Researcher: The target is the plasmid stabilization system protein from Streptosporangiales, possibly one domain of it.
Target sequence: MKRRLLLDPAVRELLREAAPGLRTMIADTLLDLAEEPEPLAARPYGGIPDAFEIRAETFRLVYTRGAEHVSVWILQIDT
Starting nanobody, numbered straight along the chain: EVQLVESGGGLVQPGGSLRLSCAASDYTYSIDEMGWYRQAPGKGREFVAAISSGGSTRYADSVKGRFTISRDNSKNTVYLQMNSLRAEDTAVYYCAALILRPAPKQYWGQGTQVTVSS

The predicted pose of the binder on its target:
Amino acid sequence: MKRRLLLDPAVRELLREAAPGLRTMIADTLLDLAEEPEPLAARPYGGIPDAFEIRAETFRLVYTRGAEHVSVWILQIDT
Amino acid sequence: EVQLVESGGGLVQPGGSLRLSCAASDYTYSIDEMGWYRQAPGKGREFVAAISSGGSTRYADSVKGRFTISRDNSKNTVYLQMNSLRAEDTAVYYCAALILRPAPKQYWGQGTQVTVSS
């Protein structure tokens, strides 16, 4: 993997509580972000440089791209 | 599993044109977006252009006005028309495809070389 993932404590807790199938989907998405932090699904977030949002059918992620890290700040499940 | 095959790369002079193609196969779910990234020697991979299934396009600032992305929905084939090519456009160009359901997954082609040299 090119970048390390840094997960906010609240994000870690939500992943721990998520149903196993949903947890796997979110984890796979996160691993993909470490390989490519600006995938086609990413949209700019809040006008903040290097901040992005991914909105899937069952979850939403907000993160920032760094040179060596992808920092995940928000995970929202069942919007 | 989704397979993406790029073609159309080659050697071209500055100011010249090339058209890249990418054909998608072996997909179970609808492809929601297709696009292109590129990677120059010694540099990170960067976004170039994308087109949604509905036809909406977007481009990196460095290629706006010179590159045009289009899509043949009947074949799930995407094209990148590259005009007014410059030396800095030299890179391996990768096709990418996004399937949103059941969860977002991005698939990559093997890449095609574009070299702009006088």
The structures and binding effects discussed here are all computed estimates, and only experiments could confirm them.

Researcher: The first design puts histidine in place of both Arg58, in CDR2, and Arg101, in CDR3. Is this pair of edits favourable or unfavourable for binding?

Modeller: Unfavourable, by a large predicted margin, so the starting design stays the reference. There, Arg58's side chain hydrogen-bonds to the backbone of the target's Leu40, although it sits near the like-charged Arg43 of the target. Arg101 only grazes the target's Glu57. With both histidines, the model finds no reliable placement. Histidine is shorter than arginine and may not keep the Leu40 bond, but the two edits aren't separated.

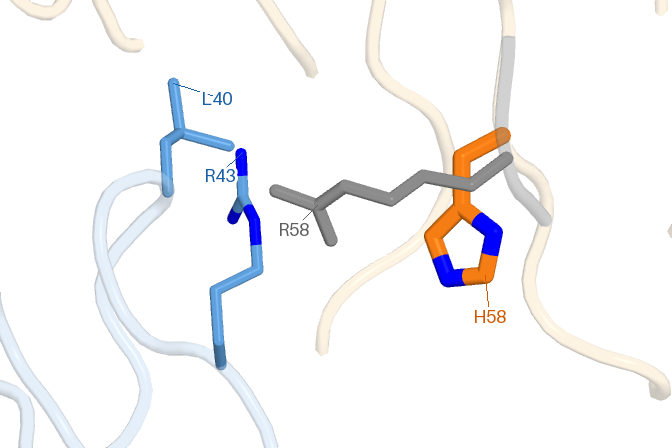
Close-up of histidine in place of Arg58, with the old side chain gray, the new one orange and the target's Leu40 and Arg43 blue. The close-ups each come from a single predicted structure, whose polar contacts are dashed; the text follows the consensus of the predictions, so the two can differ.

Researcher: What verdict would you give phenylalanine in place of Tyr29, in CDR1?

Modeller: Unfavourable; predicted binding goes down, and the reference is unchanged. Neither tyrosine nor phenylalanine has a steady contact with the target here. The edit removes one hydroxyl group, and the contacts don't show why that should matter.

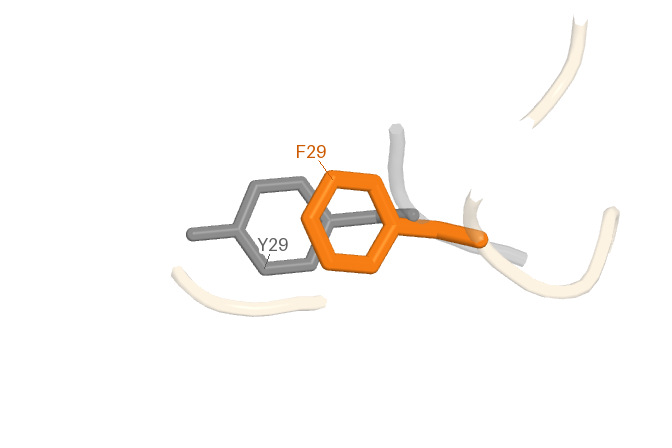
Close-up of phenylalanine in place of Tyr29, with no target residue close enough to be drawn.

Researcher: Next, two CDR3 edits: valine in place of Ala97 and leucine in place of Arg101. Would you expect them to loosen this binder's hold on the target?

Modeller: Yes, it loosens greatly in the prediction, and the starting design remains the reference. Ala97 lies lightly against the target's Leu40, and Arg101 is just within reach of the target's Glu57. The edited binder gets no dependable pose. Valine's extra bulk may crowd the spot beside Leu40, though leucine at 101 could share the blame.

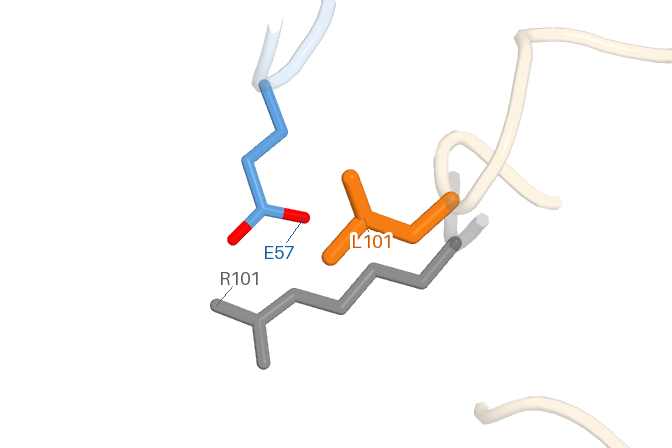
Close-up of leucine in place of Arg101, laid onto the earlier design's pose, with the target's Glu57.

Researcher: Could I trouble you to assess two CDR1 edits, serine in place of Glu33 and methionine in place of Gly35? Do they make a better or a worse binder?

Modeller: A much worse binder, as predicted, so neither edit is kept. In the reference, Glu33 rests against the target's Leu40 and forms a salt bridge with the target's Arg43, while Gly35 has only a faint contact with Leu40. The new design has no trustworthy pose. Methionine may be too large where glycine left room, but the pair can't be untangled.

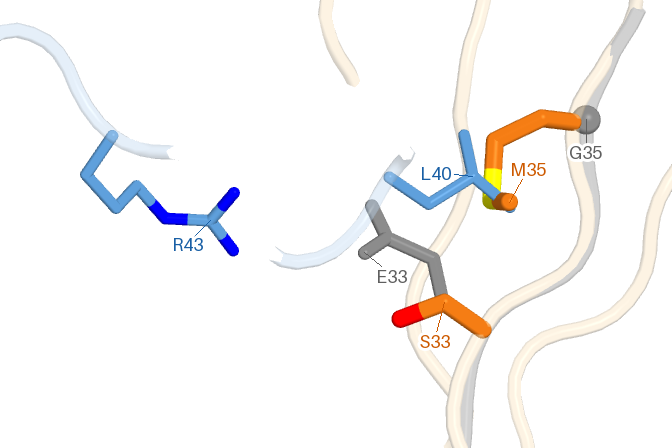
Close-up of serine in place of Glu33 and methionine in place of Gly35, laid onto the earlier design's pose, with the target's Leu40 and Arg43.

Researcher: Up, down, or flat: binding after tyrosine replaces Leu98 and valine replaces Pro104, both in CDR3?

Modeller: Down, and steeply, in the prediction; the reference stands. Leu98 normally nestles against the target's Leu40 and Ala41, and Pro104 against the target's Ala56 and Phe59. With both replaced, the binder can't be placed with confidence. Tyrosine is bulkier than leucine and may fit poorly at 98, but valine's share is unknown.

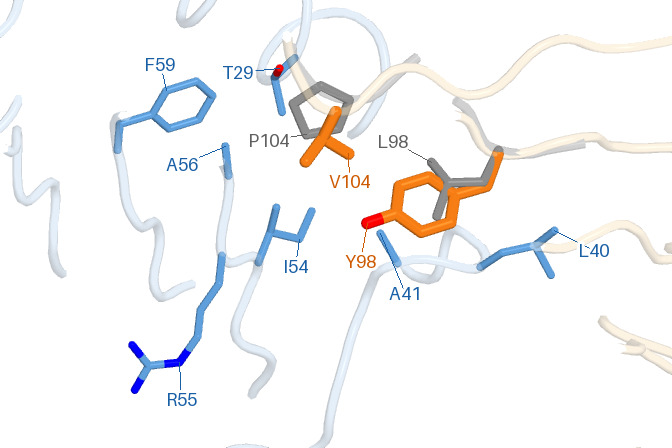
Close-up of valine in place of Pro104 and tyrosine in place of Leu98, with the target's Thr29, Leu40, Ala41, Ile54, Arg55, Ala56 and Phe59.

Researcher: Now alanine in place of Gly35, in CDR1, together with asparagine in place of Leu98, in CDR3. Favourable or unfavourable?

Modeller: Unfavourable in the prediction, so the starting design is still the reference. This time the binder settles in a different pose. Asn98 lies against the target's Ile48 instead of Leu40 and Ala41, and Ala35 has no lasting contact. Polar asparagine probably suits the nonpolar patch at Leu40 less well than leucine does, though Ala35 may also contribute to the shift.

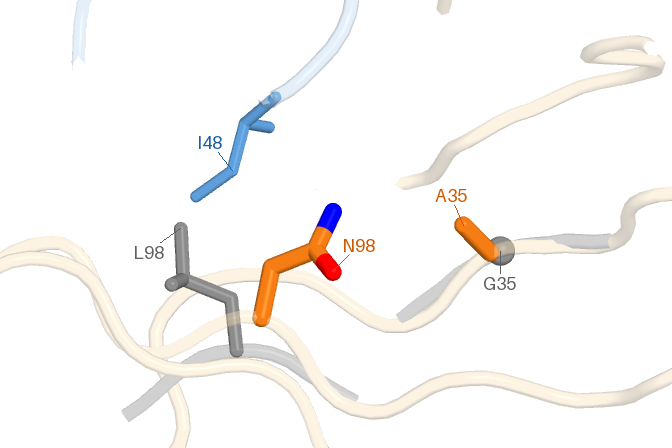
Close-up of asparagine in place of Leu98 and alanine in place of Gly35, with the old binder laid onto the new pose and the target's Ile48.

Researcher: What verdict would you give arginine in place of Ser53, in CDR2?

Modeller: Neutral; predicted binding is flat, and the edit isn't carried forward. Serine has no steady contact at 53, and neither does arginine. Elsewhere, the binder's Arg45 gains a side-chain hydrogen bond to the backbone of the target's Glu35, with no visible benefit overall. The new charge probably sits too far from the target to matter.

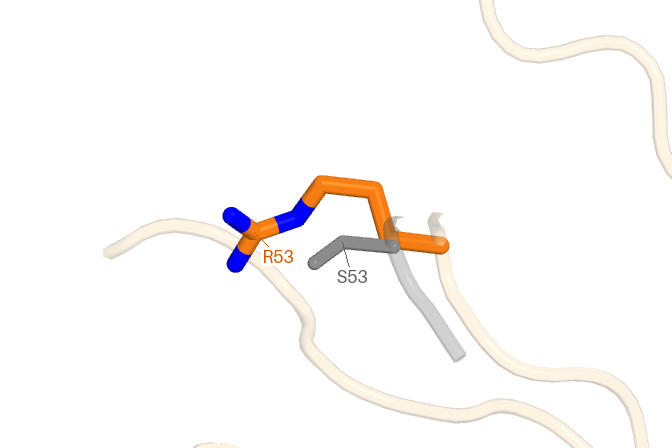
Close-up of arginine in place of Ser53, with no target residue close enough to be drawn.

Researcher: Take asparagine in place of Glu33, in CDR1, with tryptophan in place of Leu98, in CDR3. Would you expect this design to loosen the hold?

Modeller: Yes, the predicted loosening is large, and the reference doesn't move. Glu33 starts with its Leu40 contact and its salt bridge to the target's Arg43; Leu98 starts against Leu40 and Ala41. Once both change, no pose is convincing. Tryptophan is much larger than leucine and may overfill that site, but losing Glu33's charge could also count.

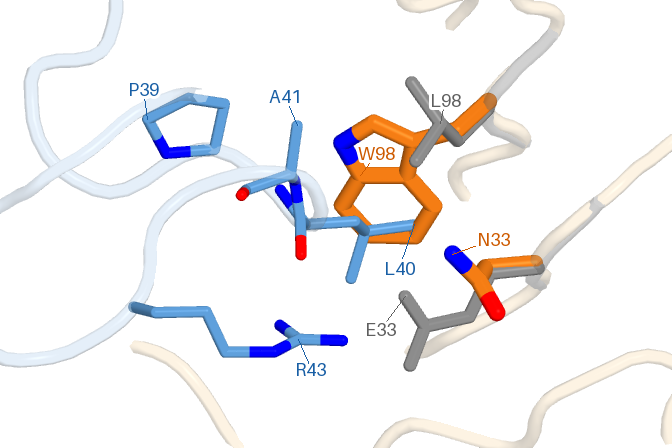
Close-up of tryptophan in place of Leu98 and asparagine in place of Glu33, laid onto the earlier design's pose, with the target's Pro39, Leu40, Ala41 and Arg43.

Researcher: Could I trouble you to assess tryptophan in place of Ala97, in CDR3, on its own? Better or worse?

Modeller: A far worse binder, according to the prediction, so Ala97 stays in the reference. The alanine only skims the target's Leu40, and with tryptophan the model loses any firm placement. Here one edit accounts for the whole effect. The likely reason is size: a small side chain gives way to the largest one.

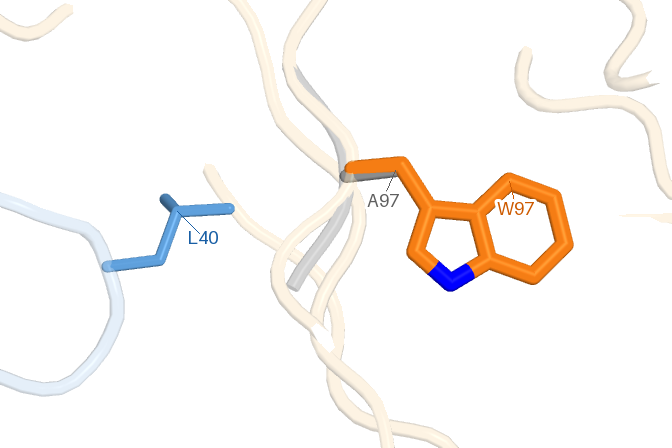
Close-up of tryptophan in place of Ala97, laid onto the earlier design's pose, with the target's Leu40.

Researcher: Up, down, or flat: binding after threonine replaces Arg101 and glutamine replaces Pro104, both in CDR3?

Modeller: Flat in the prediction, and the starting design remains the reference. Thr101 loses the light touch on the target's Glu57. Gln104 swaps proline's packing on Ala56 and Phe59 for faint contacts with the target's Ala41, Ile54, Arg55 and Ala56, and the binder's Ala103 lets go of the target's Met25. The contacts look poorer, yet they don't translate into a predicted loss.

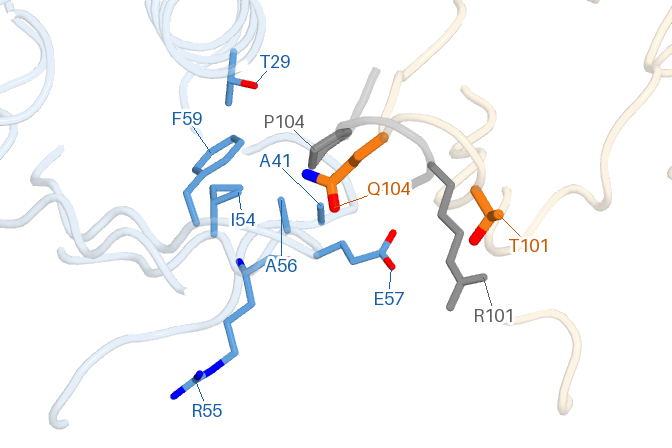
Close-up of glutamine in place of Pro104 and threonine in place of Arg101, with the target's Thr29, Ala41, Ile54, Arg55, Ala56, Glu57 and Phe59.

Researcher: Is tyrosine in place of Pro102, in CDR3, favourable or unfavourable?

Modeller: Strongly unfavourable in the prediction, so Pro102 is retained. Proline is only just in contact with the target's Met25, and with tyrosine the binder has no credible pose. As a single edit, it carries the full effect. Tyrosine's larger ring may not fit so close to the target.

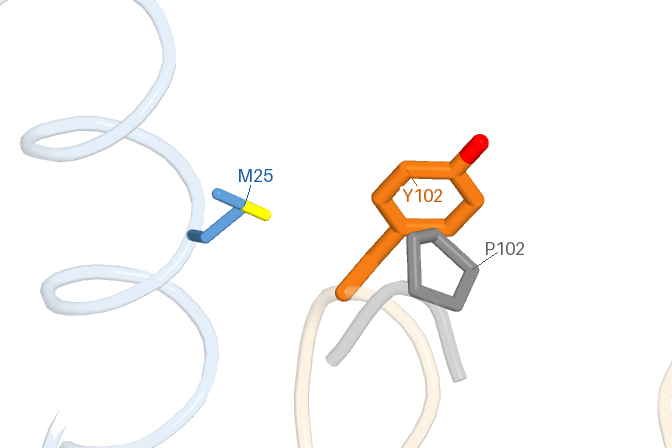
Close-up of tyrosine in place of Pro102, with the target's Met25.

Researcher: What verdict would you give phenylalanine in place of Tyr29, in CDR1, combined with arginine in place of Lys105, in CDR3?

Modeller: Favourable; predicted binding goes up, and this design becomes the new reference with both edits. Lys105 forms a salt bridge with the target's Asp32. Arg105 pairs with both Asp28 and Asp32 and packs on them too. Nearby, Pro102 now packs on Met25, Ala103 on Phe59, and Pro104's backbone hydrogen-bonds to Thr29 of the target. Glu33 gives up its salt bridge with Arg43. Phe29 still touches nothing steadily and was unfavourable alone, so arginine is the likelier source of the gain, though it isn't tested by itself.

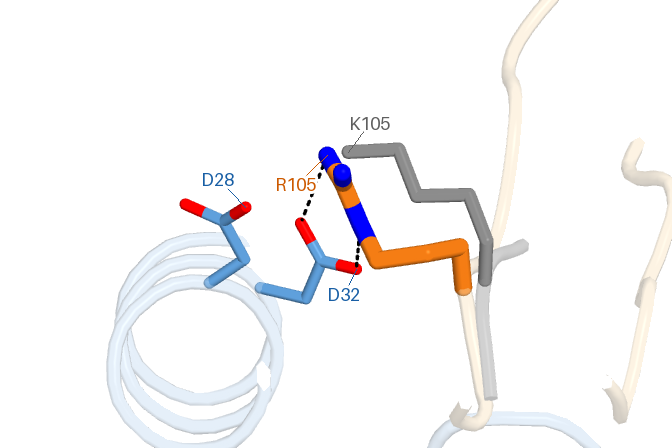
Close-up of arginine in place of Lys105, with the target's Asp28 and Asp32.

Researcher: From that reference, would you expect proline in place of Arg105 to loosen the hold?

Modeller: Yes, very much so in the prediction, and Arg105 stays. Proline has no charge to offer the target's Asp28 and Asp32, so both salt bridges would be expected to go. The model reaches no secure pose for this design. Losing that positive charge is a plausible cause.

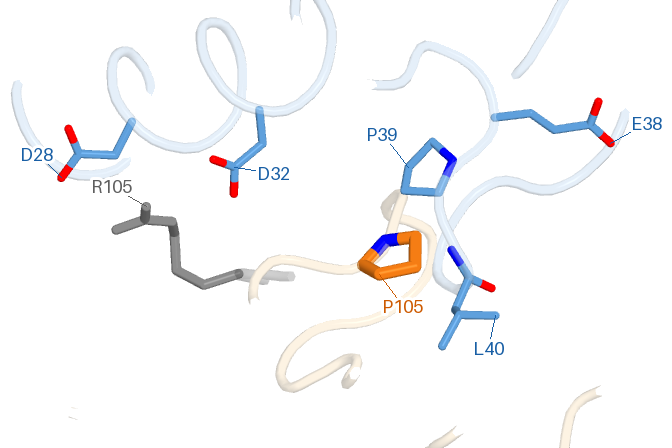
Close-up of proline in place of Arg105, laid onto the earlier design's pose, with the target's Asp28, Asp32, Glu38, Pro39 and Leu40.

Researcher: Could I trouble you to assess aspartate in place of Leu98 and glycine in place of Arg101, both in CDR3? Better or worse?

Modeller: A far worse binder, as predicted; the reference keeps Leu98 and Arg101. Leu98 packs on the target's Leu40 and Ala41, and in this reference Arg101 has a salt bridge with the target's Glu57. The edited design lacks a reliable pose. A charged aspartate is likely a poor match for the nonpolar contacts at 98, but the loss of Arg101 is mixed in.

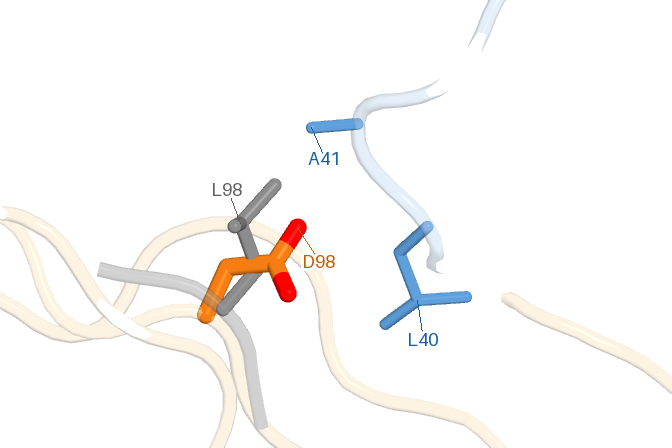
Close-up of aspartate in place of Leu98, laid onto the earlier design's pose, with the target's Leu40 and Ala41.

Researcher: Up, down, or flat: binding after glutamine replaces Glu33, in CDR1, and arginine replaces Ala50, in CDR2?

Modeller: Down, by a large predicted amount, so neither edit is adopted. Gln33 still packs on the target's Leu40. Arg50 even adds packing and a side-chain hydrogen bond to Leu40's backbone, where alanine had only a slight contact. But Phe47 loses its packing on Leu40, Arg58 its bond to Leu40's backbone, and Arg101 its salt bridge with Glu57. Arginine's bulk may be displacing these neighbours.

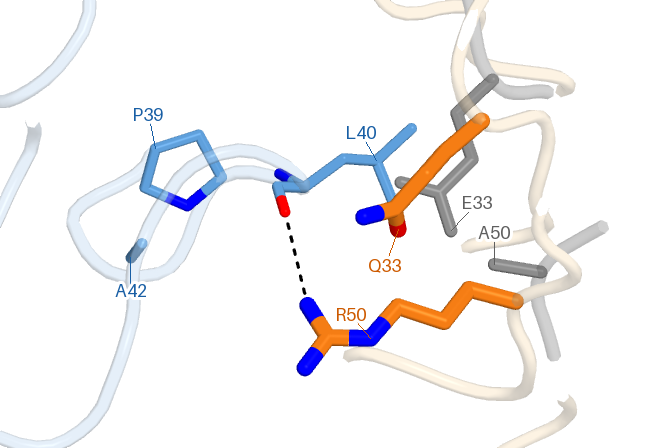
Close-up of arginine in place of Ala50 and glutamine in place of Glu33, with the target's Pro39, Leu40 and Ala42.

Researcher: Is glycine in place of Ala50, in CDR2, with methionine in place of Gln106, in CDR3, favourable or unfavourable?

Modeller: Unfavourable, with a large predicted drop, and the reference holds. Gln106 packs on the target's Pro39 and Leu40, its side chain hydrogen-bonds to Leu40's backbone, and its own backbone bonds to Asp32. The new design yields no sound pose. Methionine lacks glutamine's amide, so the side-chain bond is probably lost, though glycine at 50 isn't ruled out as a cause.

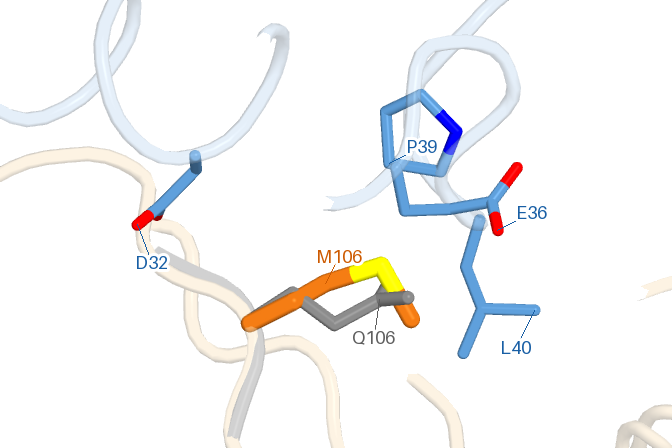
Close-up of methionine in place of Gln106, laid onto the earlier design's pose, with the target's Asp32, Glu36, Pro39 and Leu40.

Researcher: What verdict would you give glycine in place of Leu100, in CDR3?

Modeller: Favourable; predicted binding goes up, and Gly100 joins the reference alongside Phe29 and Arg105. Neither leucine nor glycine makes a steady contact with the target, so the contacts don't explain the gain. It belongs to this edit alone, and an effect on the loop itself is possible.

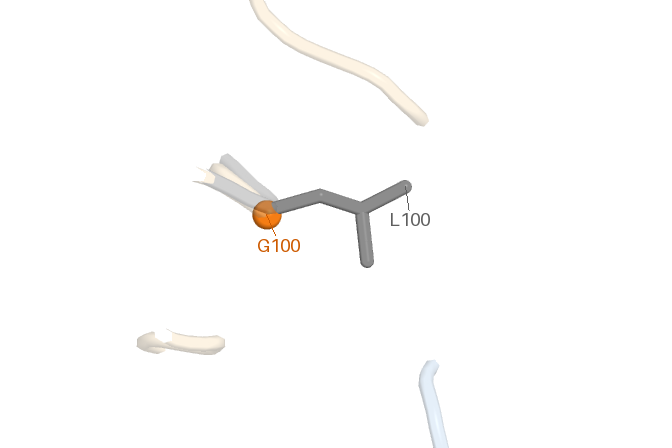
Close-up of glycine in place of Leu100, with no target residue close enough to be drawn.

Researcher: Would you expect arginine in place of Pro104, in CDR3, to loosen the hold?

Modeller: Yes, by a wide predicted margin, so Pro104 stays. Arg104 still packs on the target's Ala56 but loses proline's contact with Ile54 and its backbone hydrogen bond to Thr29. Also gone are Arg45's salt bridge with Glu35, Ala103's packing on Phe59 and Gln106's backbone bond to Asp32. A large, charged side chain probably suits this mostly nonpolar spot badly.

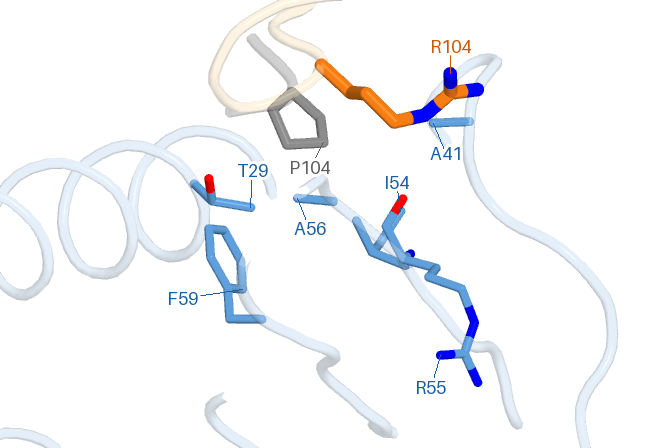
Close-up of arginine in place of Pro104, with the target's Thr29, Ala41, Ile54, Arg55, Ala56 and Phe59.

Researcher: Which design comes out best overall?

Modeller: The reference with phenylalanine at 29, glycine at 100 and arginine at 105. Its predicted binding is far better than the starting design's.
Best design: EVQLVESGGGLVQPGGSLRLSCAASDYTFSIDEMGWYRQAPGKGREFVAAISSGGSTRYADSVKGRFTISRDNSKNTVYLQMNSLRAEDTAVYYCAALIGRPAPRQYWGQGTQVTVSS

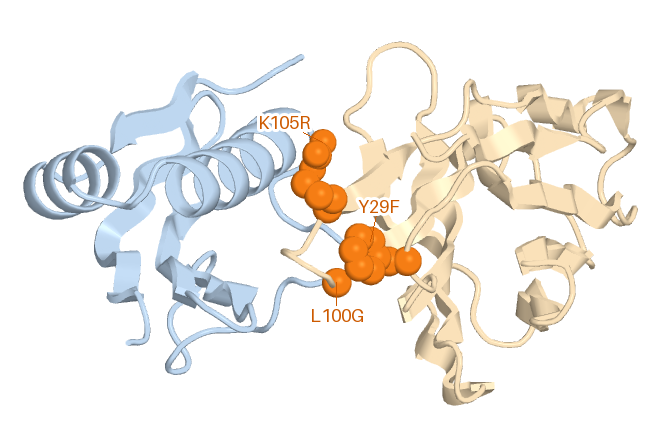
The whole final complex, with the target pale blue, the binder pale orange and the side chains that differ from the start shown as orange spheres.

Researcher: What, then, does this target want from a binder?

Modeller: The predictions favor a positive charge at binder position 105, facing the target's Asp28 and Asp32. Arginine looks better than lysine there, with the caveat that it arrives together with Phe29, and proline is to be avoided.

Around the target's Leu40, they favor leucine at 98, glutamine at 106 and arginine at 58. Tyrosine, tryptophan, asparagine and aspartate at 98 all appear in losing designs, but always with a second edit. The evidence at 106 and 58 is also from pairs. Glu33 is worth keeping for now, although its salt bridge is absent from the best design, so its packing on Leu40 may matter more.

Small residues are the safer choice beside the target: alanine at 97, where tryptophan alone is very costly, and, less certainly, glycine at 35 and alanine at 50. Proline is favored at 102 over tyrosine and at 104 over arginine, while glutamine at 104 is tolerated alongside threonine at 101. That same design suggests Arg101 is helpful rather than essential.

Finally, residues without steady contacts still deserve attention: glycine at 100 helps, arginine at 53 changes nothing, and phenylalanine at 29 hurts when it is the only edit.